Designing a nanobody against a Moraxellaceae DNA packaging protein

The target is a DNA packaging protein from Moraxellaceae: MISPEITLDEVKKSLAITHTANDDYILSLIPTAIQHVEDDIDRPLNDAICLTADGETKLPLRQAILMMVGTLYDQRTSQQVERIYDNPAYARLTAKYRRMGV

The starting binder is a nanobody, numbered sequentially along its chain: QVQLVETGGGSVQAGDSLTLSCAASERLLGVIEIGWYRQVPGKEREPVAALNSYDGKINYADSVEGRFTISRDNAKNTMYLRMSSLKPEDTAVYYCAAEVRNRGGEKYSYWGQGTQVTVSS

The two are predicted to dock like this:
Amino acid sequence: MISPEITLDEVKKSLAITHTANDDYILSLIPTAIQHVEDDIDRPLNDAICLTADGETKLPLRQAILMMVGTLYDQRTSQQVERIYDNPAYARLTAKYRRMGV
Amino acid sequence: QVQLVETGGGSVQAGDSLTLSCAASERLLGVIEIGWYRQVPGKEREPVAALNSYDGKINYADSVEGRFTISRDNAKNTMYLRMSSLKPEDTAVYYCAAEVRNRGGEKYSYWGQGTQVTVSS
């Protein structure tokens, strides 16, 4: 990837955050969230299957990243990160992008 | 480390178009800002056009607005600068640069080595 997948504004809107106190912290979570989603689908997000014709990350994967950022933002323990895997919405967002046979 | 490599520089005449490429050696994660800068010998490096991760907008320098356009090919880890209606004052060394935040939360800047653009009257 050569451009940001998700903007700070998108994350803050998704989490209903209106202040700037955690902006640097949220920015640090975005690359971590992307790595988690890539690990979960066992492919990089710049894989052509993950991109629109315009070269942007497809909307279901963008939502998965936002959900992962939200989980990390609420983070306290690794147990909270694992709760996203109990969420059927996350599974639906990532299912068609998973590499078979991993 | 990530390496940025500019290509596409050269000599052209005023009014011509030229497209620069910036290829990253690997995916950039955590991009805060990425774009193009230029330097005329004896002057400070100045921003030309940059995409930021705060709102996703591209900020163009006033001197190039309407003439230069950033585009990207994320599958190839490559950013482009299309320069139209070139003027002699656009003559400079053009650099691509990225500011990123790594997984440890530290900020890093990566700079290409630059490509010369020369615009003759």

All structures and outcomes here are a model's predictions, plausible but untested by experiment.

Q: The binder's Ser53 touches target Pro4 and pairs backbones with Leu8, while its Arg101 forms a salt bridge with target Asp24 and touches Leu27 and Ser28. Up, down, or flat: predicted binding after S53A/R101M?

A: Up, and this design becomes the template, the best so far, on which further mutations are made. Ala53 keeps serine's contacts. Met101 lies against the same target residues as arginine, while binder Lys107 takes over the salt bridge. That division of labour may explain the gain, though neither mutation is tested alone.

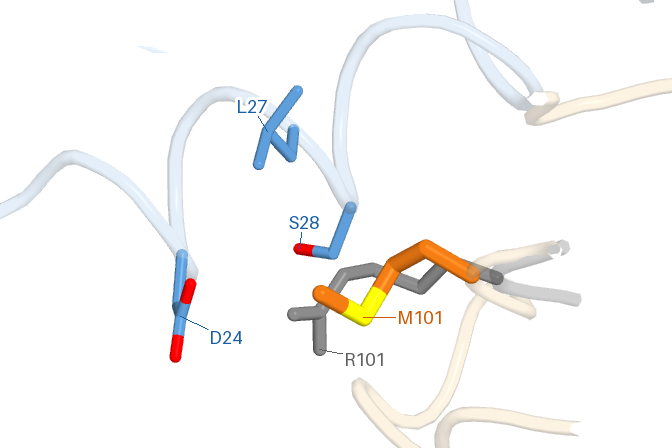
R101M beside target Asp24, Leu27 and Ser28, with the old side chain gray, the new one orange and target residues blue. Only one of the repeated predictions is pictured each time, with dashes for its possible hydrogen bonds; a bond that most other predictions lack is treated as absent in the text.

Q: The binder's Asp55 grazes target Thr7 and Asp9, and its Met101 rests on target Asp24, Leu27 and Ser28. Would D55H/M101Y help or hurt the modelled interaction?

A: Hurt, so the template stays. His55 hydrogen-bonds to target Asp9, but Tyr101 and binder Lys107 both lose target Asp24, and binder Asn77 loses its hydrogen bond to target Asn46. The bulky ring may fit this helix less well than flexible methionine.

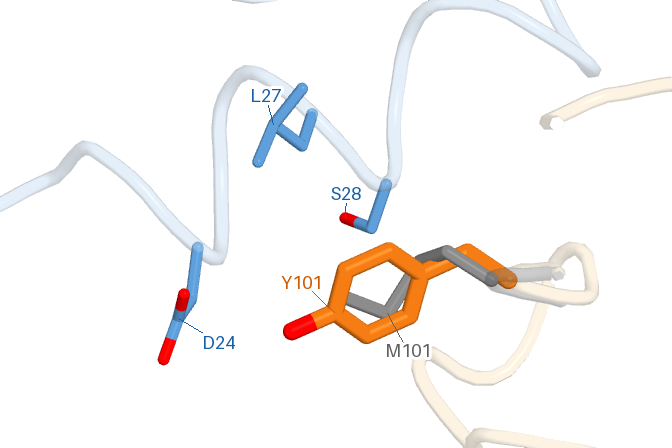
M101Y beside target Asp24, Leu27 and Ser28.

Q: The binder's Leu28 and Ile34 both touch target Ile2, and Leu28 pairs backbones with target Met1. With L28I/I34L, is predicted binding tightened or loosened?

A: Loosened greatly, by the look of it, and the pair is dropped. Both positions keep their contacts, and Leu34 adds target Ser3. However, binder Asn74 and Asn77 lose hydrogen bonds to the target's N-terminal backbone, and binder Lys107 loses its salt bridge. Moving a side-chain branch may be enough to unseat that segment.

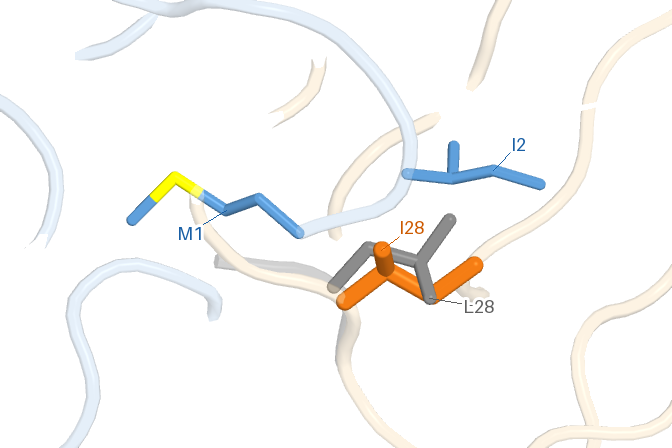
L28I beside target Met1 and Ile2.

Q: The binder's Leu28 meets target Met1 and Ile2, and its Val31 touches target Pro4. If it carried L28K/V31A, would its computed binding get stronger?

A: No, it is predicted to weaken sharply, and the template stands. The binder shifts, with Lys28 reaching target Ile34, Gln35 and Glu38, while Ala31 hardly makes contact. Binder Arg27, Arg72 and Asn74 lose packing against the target's N-terminus, a loss that the new salt bridge to Glu38 apparently cannot repay.

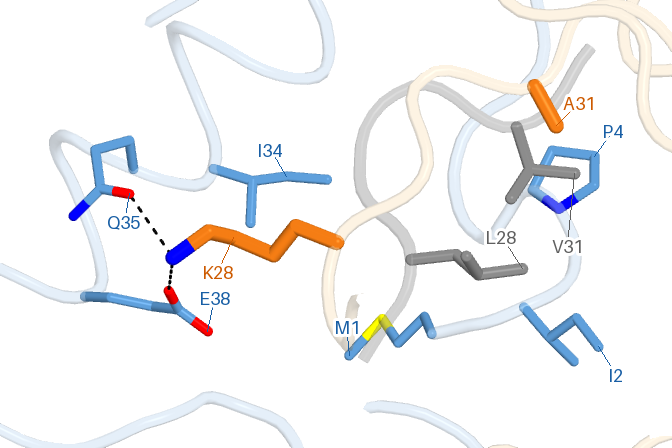
L28K/V31A beside target Met1, Ile2, Pro4, Ile34, Gln35 and Glu38.

Q: The binder's Ala53 and Tyr54 pair backbones with target Leu8 and Asp9, and together touch target Pro4, Leu8 and Leu27. Up, down, or flat: expected binding after A53P/Y54D?

A: Down, so neither is kept. The binder docks differently, with Pro53 finding no stable partner and Asp54 only brushing target Ala21. Proline lacks a backbone NH and aspartate suits leucines poorly, so either could undo the original arrangement.

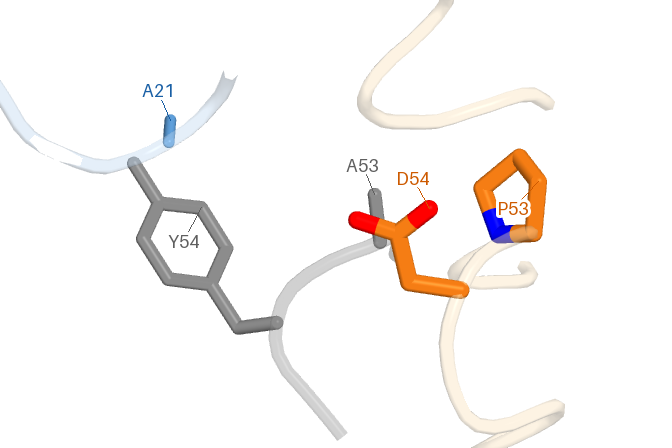
A53P/Y54D near target Ala21, with the old binder overlaid on the new pose.

Q: The binder's Leu28 meets target Met1 and Ile2, its Val31 touches target Pro4, and its Lys107 pairs with target Asp24. Would L28I/V31I/K107R help or hurt the predicted interaction?

A: Help, and all three enter the template. Ile28 keeps the backbone bond but releases target Ile2, while Ile31 spans target Ile2, Ser3 and Pro4. Arg107 retains the salt bridge. Binder Leu29 gains target Ile34 and binder Arg103 hydrogen-bonds to target Gln35, although binder Arg27 leaves target Pro44. Fuller packing at position 31 is one plausible contributor.

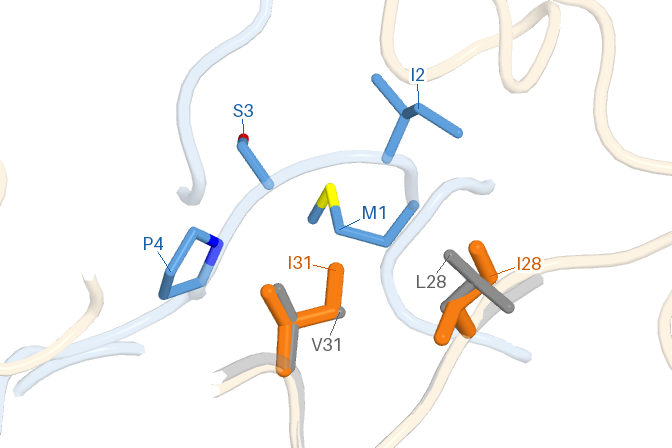
L28I/V31I beside target Met1, Ile2, Ser3 and Pro4.

Q: The binder's Ala53 meets target Pro4 and Leu8, and its Met101 lies on target Asp24, Leu27 and Ser28. If it carried A53S/M101R, restoring the starting residues, would modelled binding get stronger?

A: No, it is expected to weaken greatly, so the template holds. Ser53 makes alanine's contacts and Arg101 regains its salt bridge to target Asp24. The contacts do not explain the drop, but it agrees with the first step.

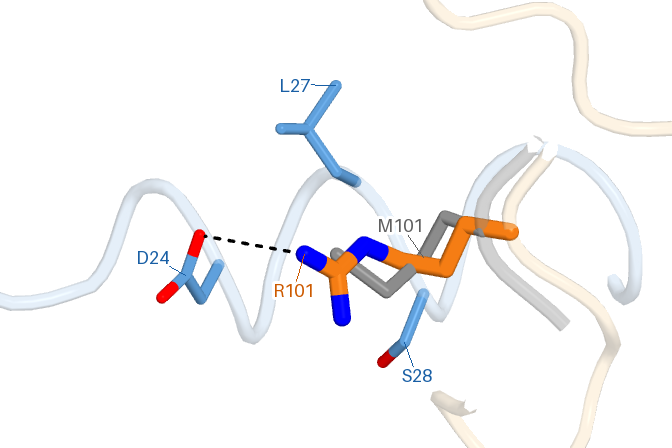
M101R beside target Asp24, Leu27 and Ser28.

Q: The binder's Arg27 touches target Met1 and forms a salt bridge with Glu38, while its Tyr54 meets target Leu8, Asp9 and Leu27. With R27Q/Y54D, is computed binding tightened or loosened?

A: Much loosened, it seems, and both are discarded. The binder adopts another pose, with Gln27 skimming target Arg76, Thr77 and Ser78, and Asp54 near the similarly charged target Asp24. Losing a salt bridge and an aromatic anchor together probably costs it the original fit.

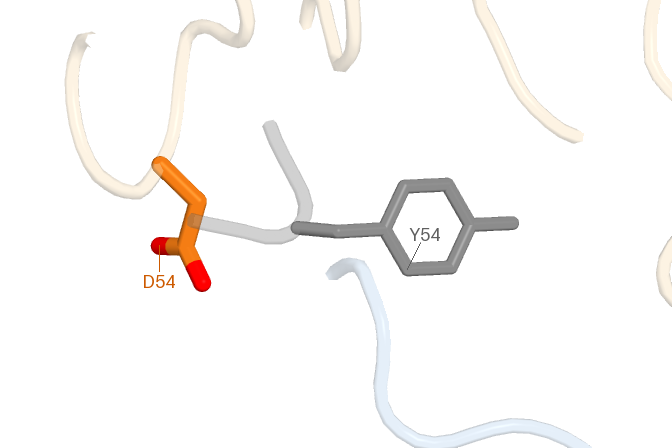
Y54D, with the old binder overlaid on the new pose.

Q: The binder's Leu29 touches target Ile34, its Ile31 spans target Ile2 to Pro4, and its Tyr54 rests on target Leu8 and Leu27. Up, down, or flat: predicted binding after L29V/I31V/Y54H?

A: Down, leaving the template unchanged. Val29 adds target Pro31, but Val31 retains only target Pro4, and His54 loses target Leu27 while keeping its backbone bond to Asp9. The smaller side chains at 31 and 54 probably cover too little hydrophobic surface.

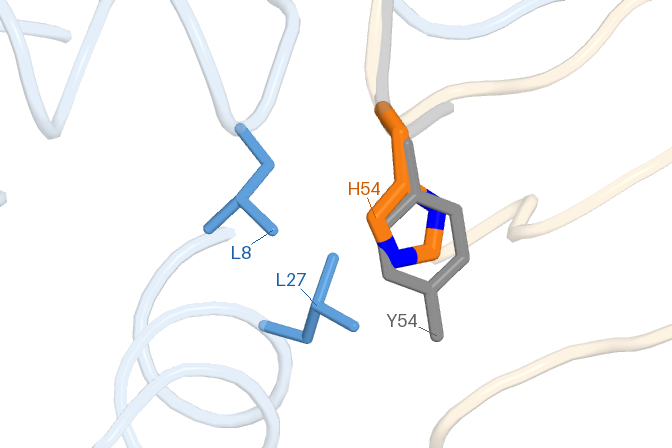
Y54H beside target Leu8 and Leu27.

Q: The binder's Gly30 grazes target Pro31, while its Arg103 touches target Thr32 and hydrogen-bonds to Gln35. Would G30A/R103N help or hurt the computed interaction?

A: Hurt badly, so neither is carried forward. Ala30 presses on target Pro31, Asn103 makes only glancing contact, and binder Leu29 loses target Ile34. The added methyl may displace its loop, though this step alone cannot separate that from losing arginine.

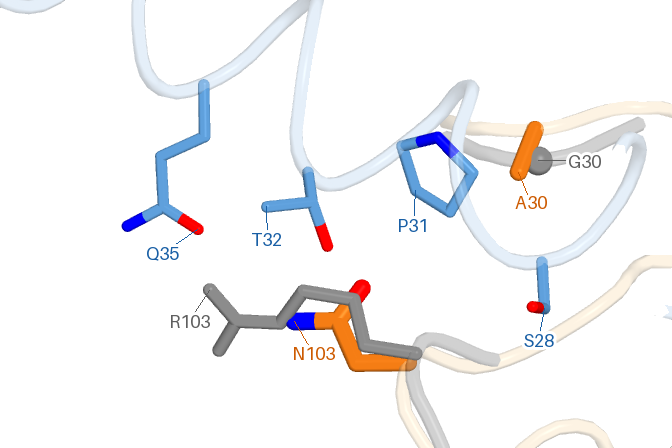
G30A/R103N beside target Ser28, Pro31, Thr32 and Gln35.

Q: The binder's Arg27 and Arg107 form salt bridges with target Glu38 and Asp24, and its Tyr54 covers target Leu8 and Leu27. With R27I/Y54F/R107I, is modelled binding tightened or loosened?

A: Loosened severely, by the look of it, and the template remains. No reliable pose emerges, so new contacts cannot be read. Removing both salt bridges seems a likelier cause than removing tyrosine's hydroxyl.

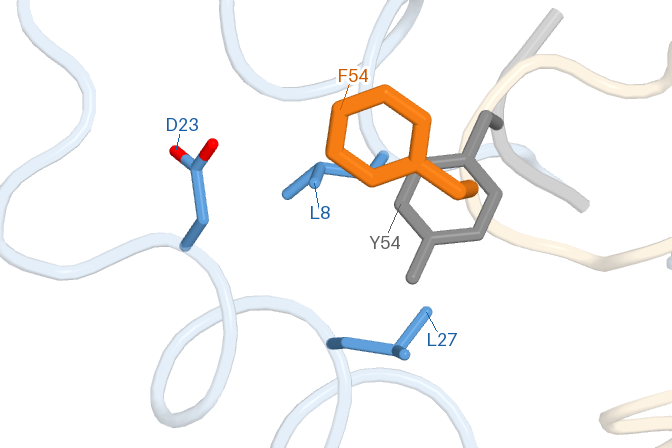
Y54F beside target Leu8, Asp23 and Leu27.

Q: The binder's Ile28 pairs backbones with target Met1, and its Arg103 meets target Thr32 and Gln35. If it carried I28P/R103D, would predicted binding get stronger?

A: No, the prediction is weaker binding, and both are set aside. Pro28 touches target Ile2 but loses the backbone bond, perhaps because proline cannot donate one. Asp103 scarcely reaches the target, binder Leu29 loses target Ile34, and binder Arg72 loses a hydrogen bond to target Ser3.

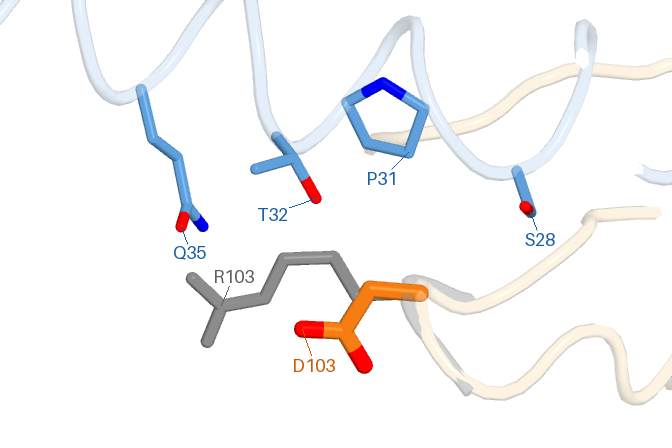
R103D beside target Ser28, Pro31, Thr32 and Gln35.

Q: The binder's Ile34 sits against target Ile2, and its Arg107 pairs with target Asp24. Up, down, or flat: computed binding after I34F/R107N?

A: Far down, so the template stays. The binder can no longer be placed with confidence. Phenylalanine may be too large for the space beside target Ile2, and neutral asparagine cannot form the salt bridge.

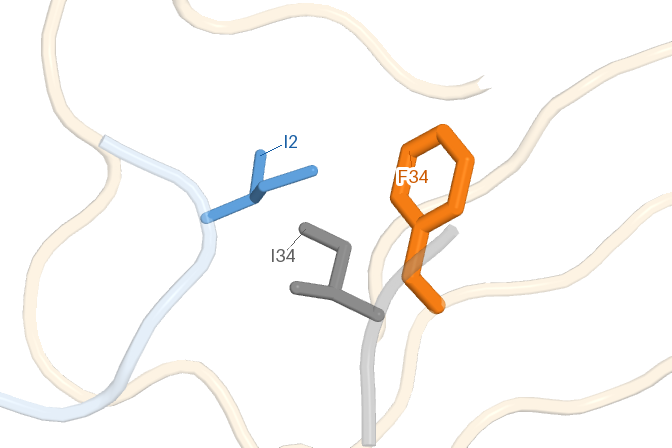
I34F beside target Ile2.

Q: The binder's Gly56 brushes target Thr7, and its Arg103 contacts target Thr32 and Gln35. Would G56S/R103N help or hurt the expected interaction?

A: Neither, really, and the template is retained. Ser56 still only brushes target Thr7, and Asn103 skims target Ser28 and Thr32. Arginine's hydrogen bond thus looks dispensable, which points to G30A as the likelier problem in G30A/R103N.

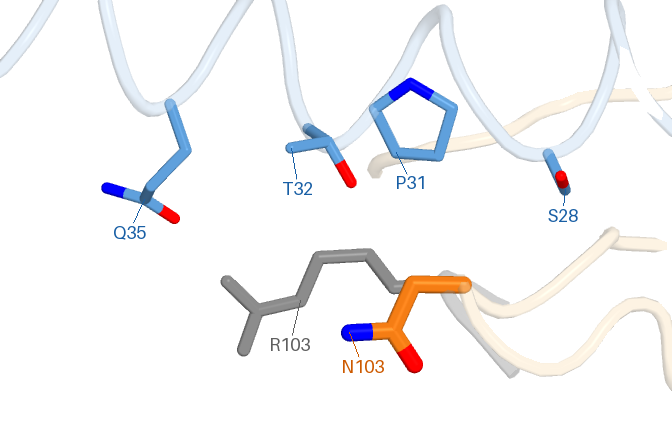
R103N beside target Ser28, Pro31, Thr32 and Gln35.

Q: The binder's Asn102 grazes target Ser28, and its Arg103 reaches target Thr32 and Gln35. With N102L/R103L, is predicted binding tightened or loosened?

A: Tightened, by the look of it, and this becomes the template. Leu102 has no lasting contact, Leu103 settles on target Pro31, and binder Arg27 releases target Met1. A nonpolar side chain against the proline ring could explain the gain, though Leu102 may contribute indirectly.

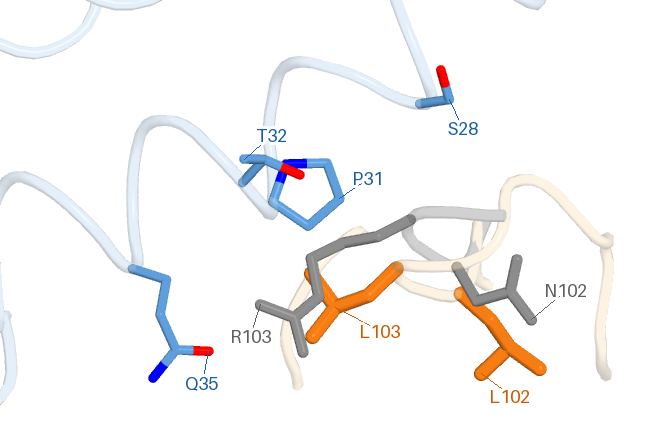
N102L/R103L beside target Ser28, Pro31, Thr32 and Gln35.

Q: The binder's Gly56 and Gly105 lightly touch target Thr7 and Ser28, respectively. If it carried G56D/G105S, would modelled binding get stronger?

A: No, it is predicted to weaken considerably, and neither is kept. Asp56 leans on target Thr7 and Ser105 stays marginal, while binder Asn74 and Asn77 lose hydrogen bonds to the target's Ser3 backbone and Asn46. Added negative charge in the region of target Asp9, or lost glycine flexibility, may be responsible.

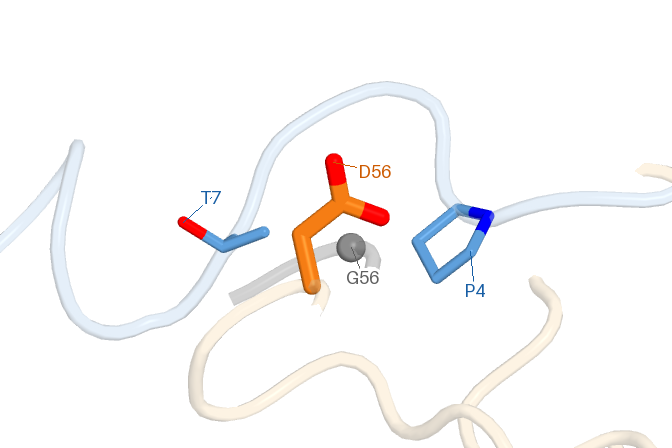
G56D beside target Pro4 and Thr7.

The best design carries L28I/V31I/S53A/R101M/N102L/R103L/K107R and, with a confidently modelled interface, is predicted to bind far better than the start: QVQLVETGGGSVQAGDSLTLSCAASERILGIIEIGWYRQVPGKEREPVAALNAYDGKINYADSVEGRFTISRDNAKNTMYLRMSSLKPEDTAVYYCAAEVMLLGGERYSYWGQGTQVTVSS

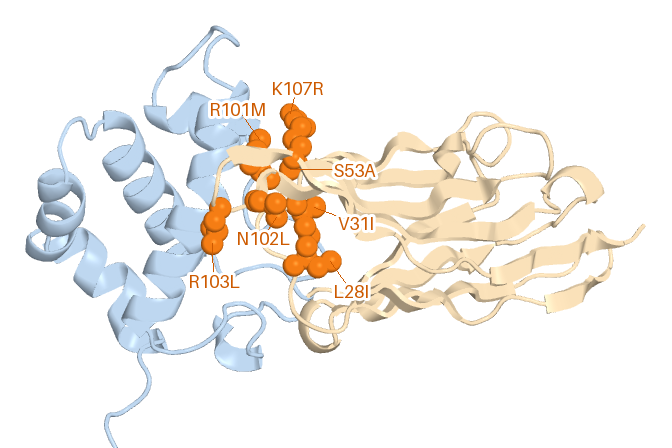
The final complex, with the target pale blue, the binder pale orange and side chains that differ from the start as orange spheres.

The predictions favor a binder that holds the target's N-terminal stretch, Met1 to Asp9, by both backbone and side chains. Binder positions 28, 53 and 54 supply backbone hydrogen bonds, framework Asn74 and Asn77 add polar anchors, and Ile31, Ile34, Leu51 and Arg72 provide packing. A small residue at 53 and tyrosine at 54, reaching target Leu8 and Leu27, suit this arrangement.

Along the target's Asp24 to Glu38 helix, they favor positive side chains at binder positions 107 and 27 to meet those acidic ends, with nonpolar Met101, Leu103 and Leu29 between them. They disfavor designs with proline at binder positions 28 or 53, lysine at 28, aspartate at 54 or 56, smaller residues at 31, replacements for Gly30 or Ile34, or neutral residues at 27 or 107. Since every step combines mutations, each single-position preference remains an inference.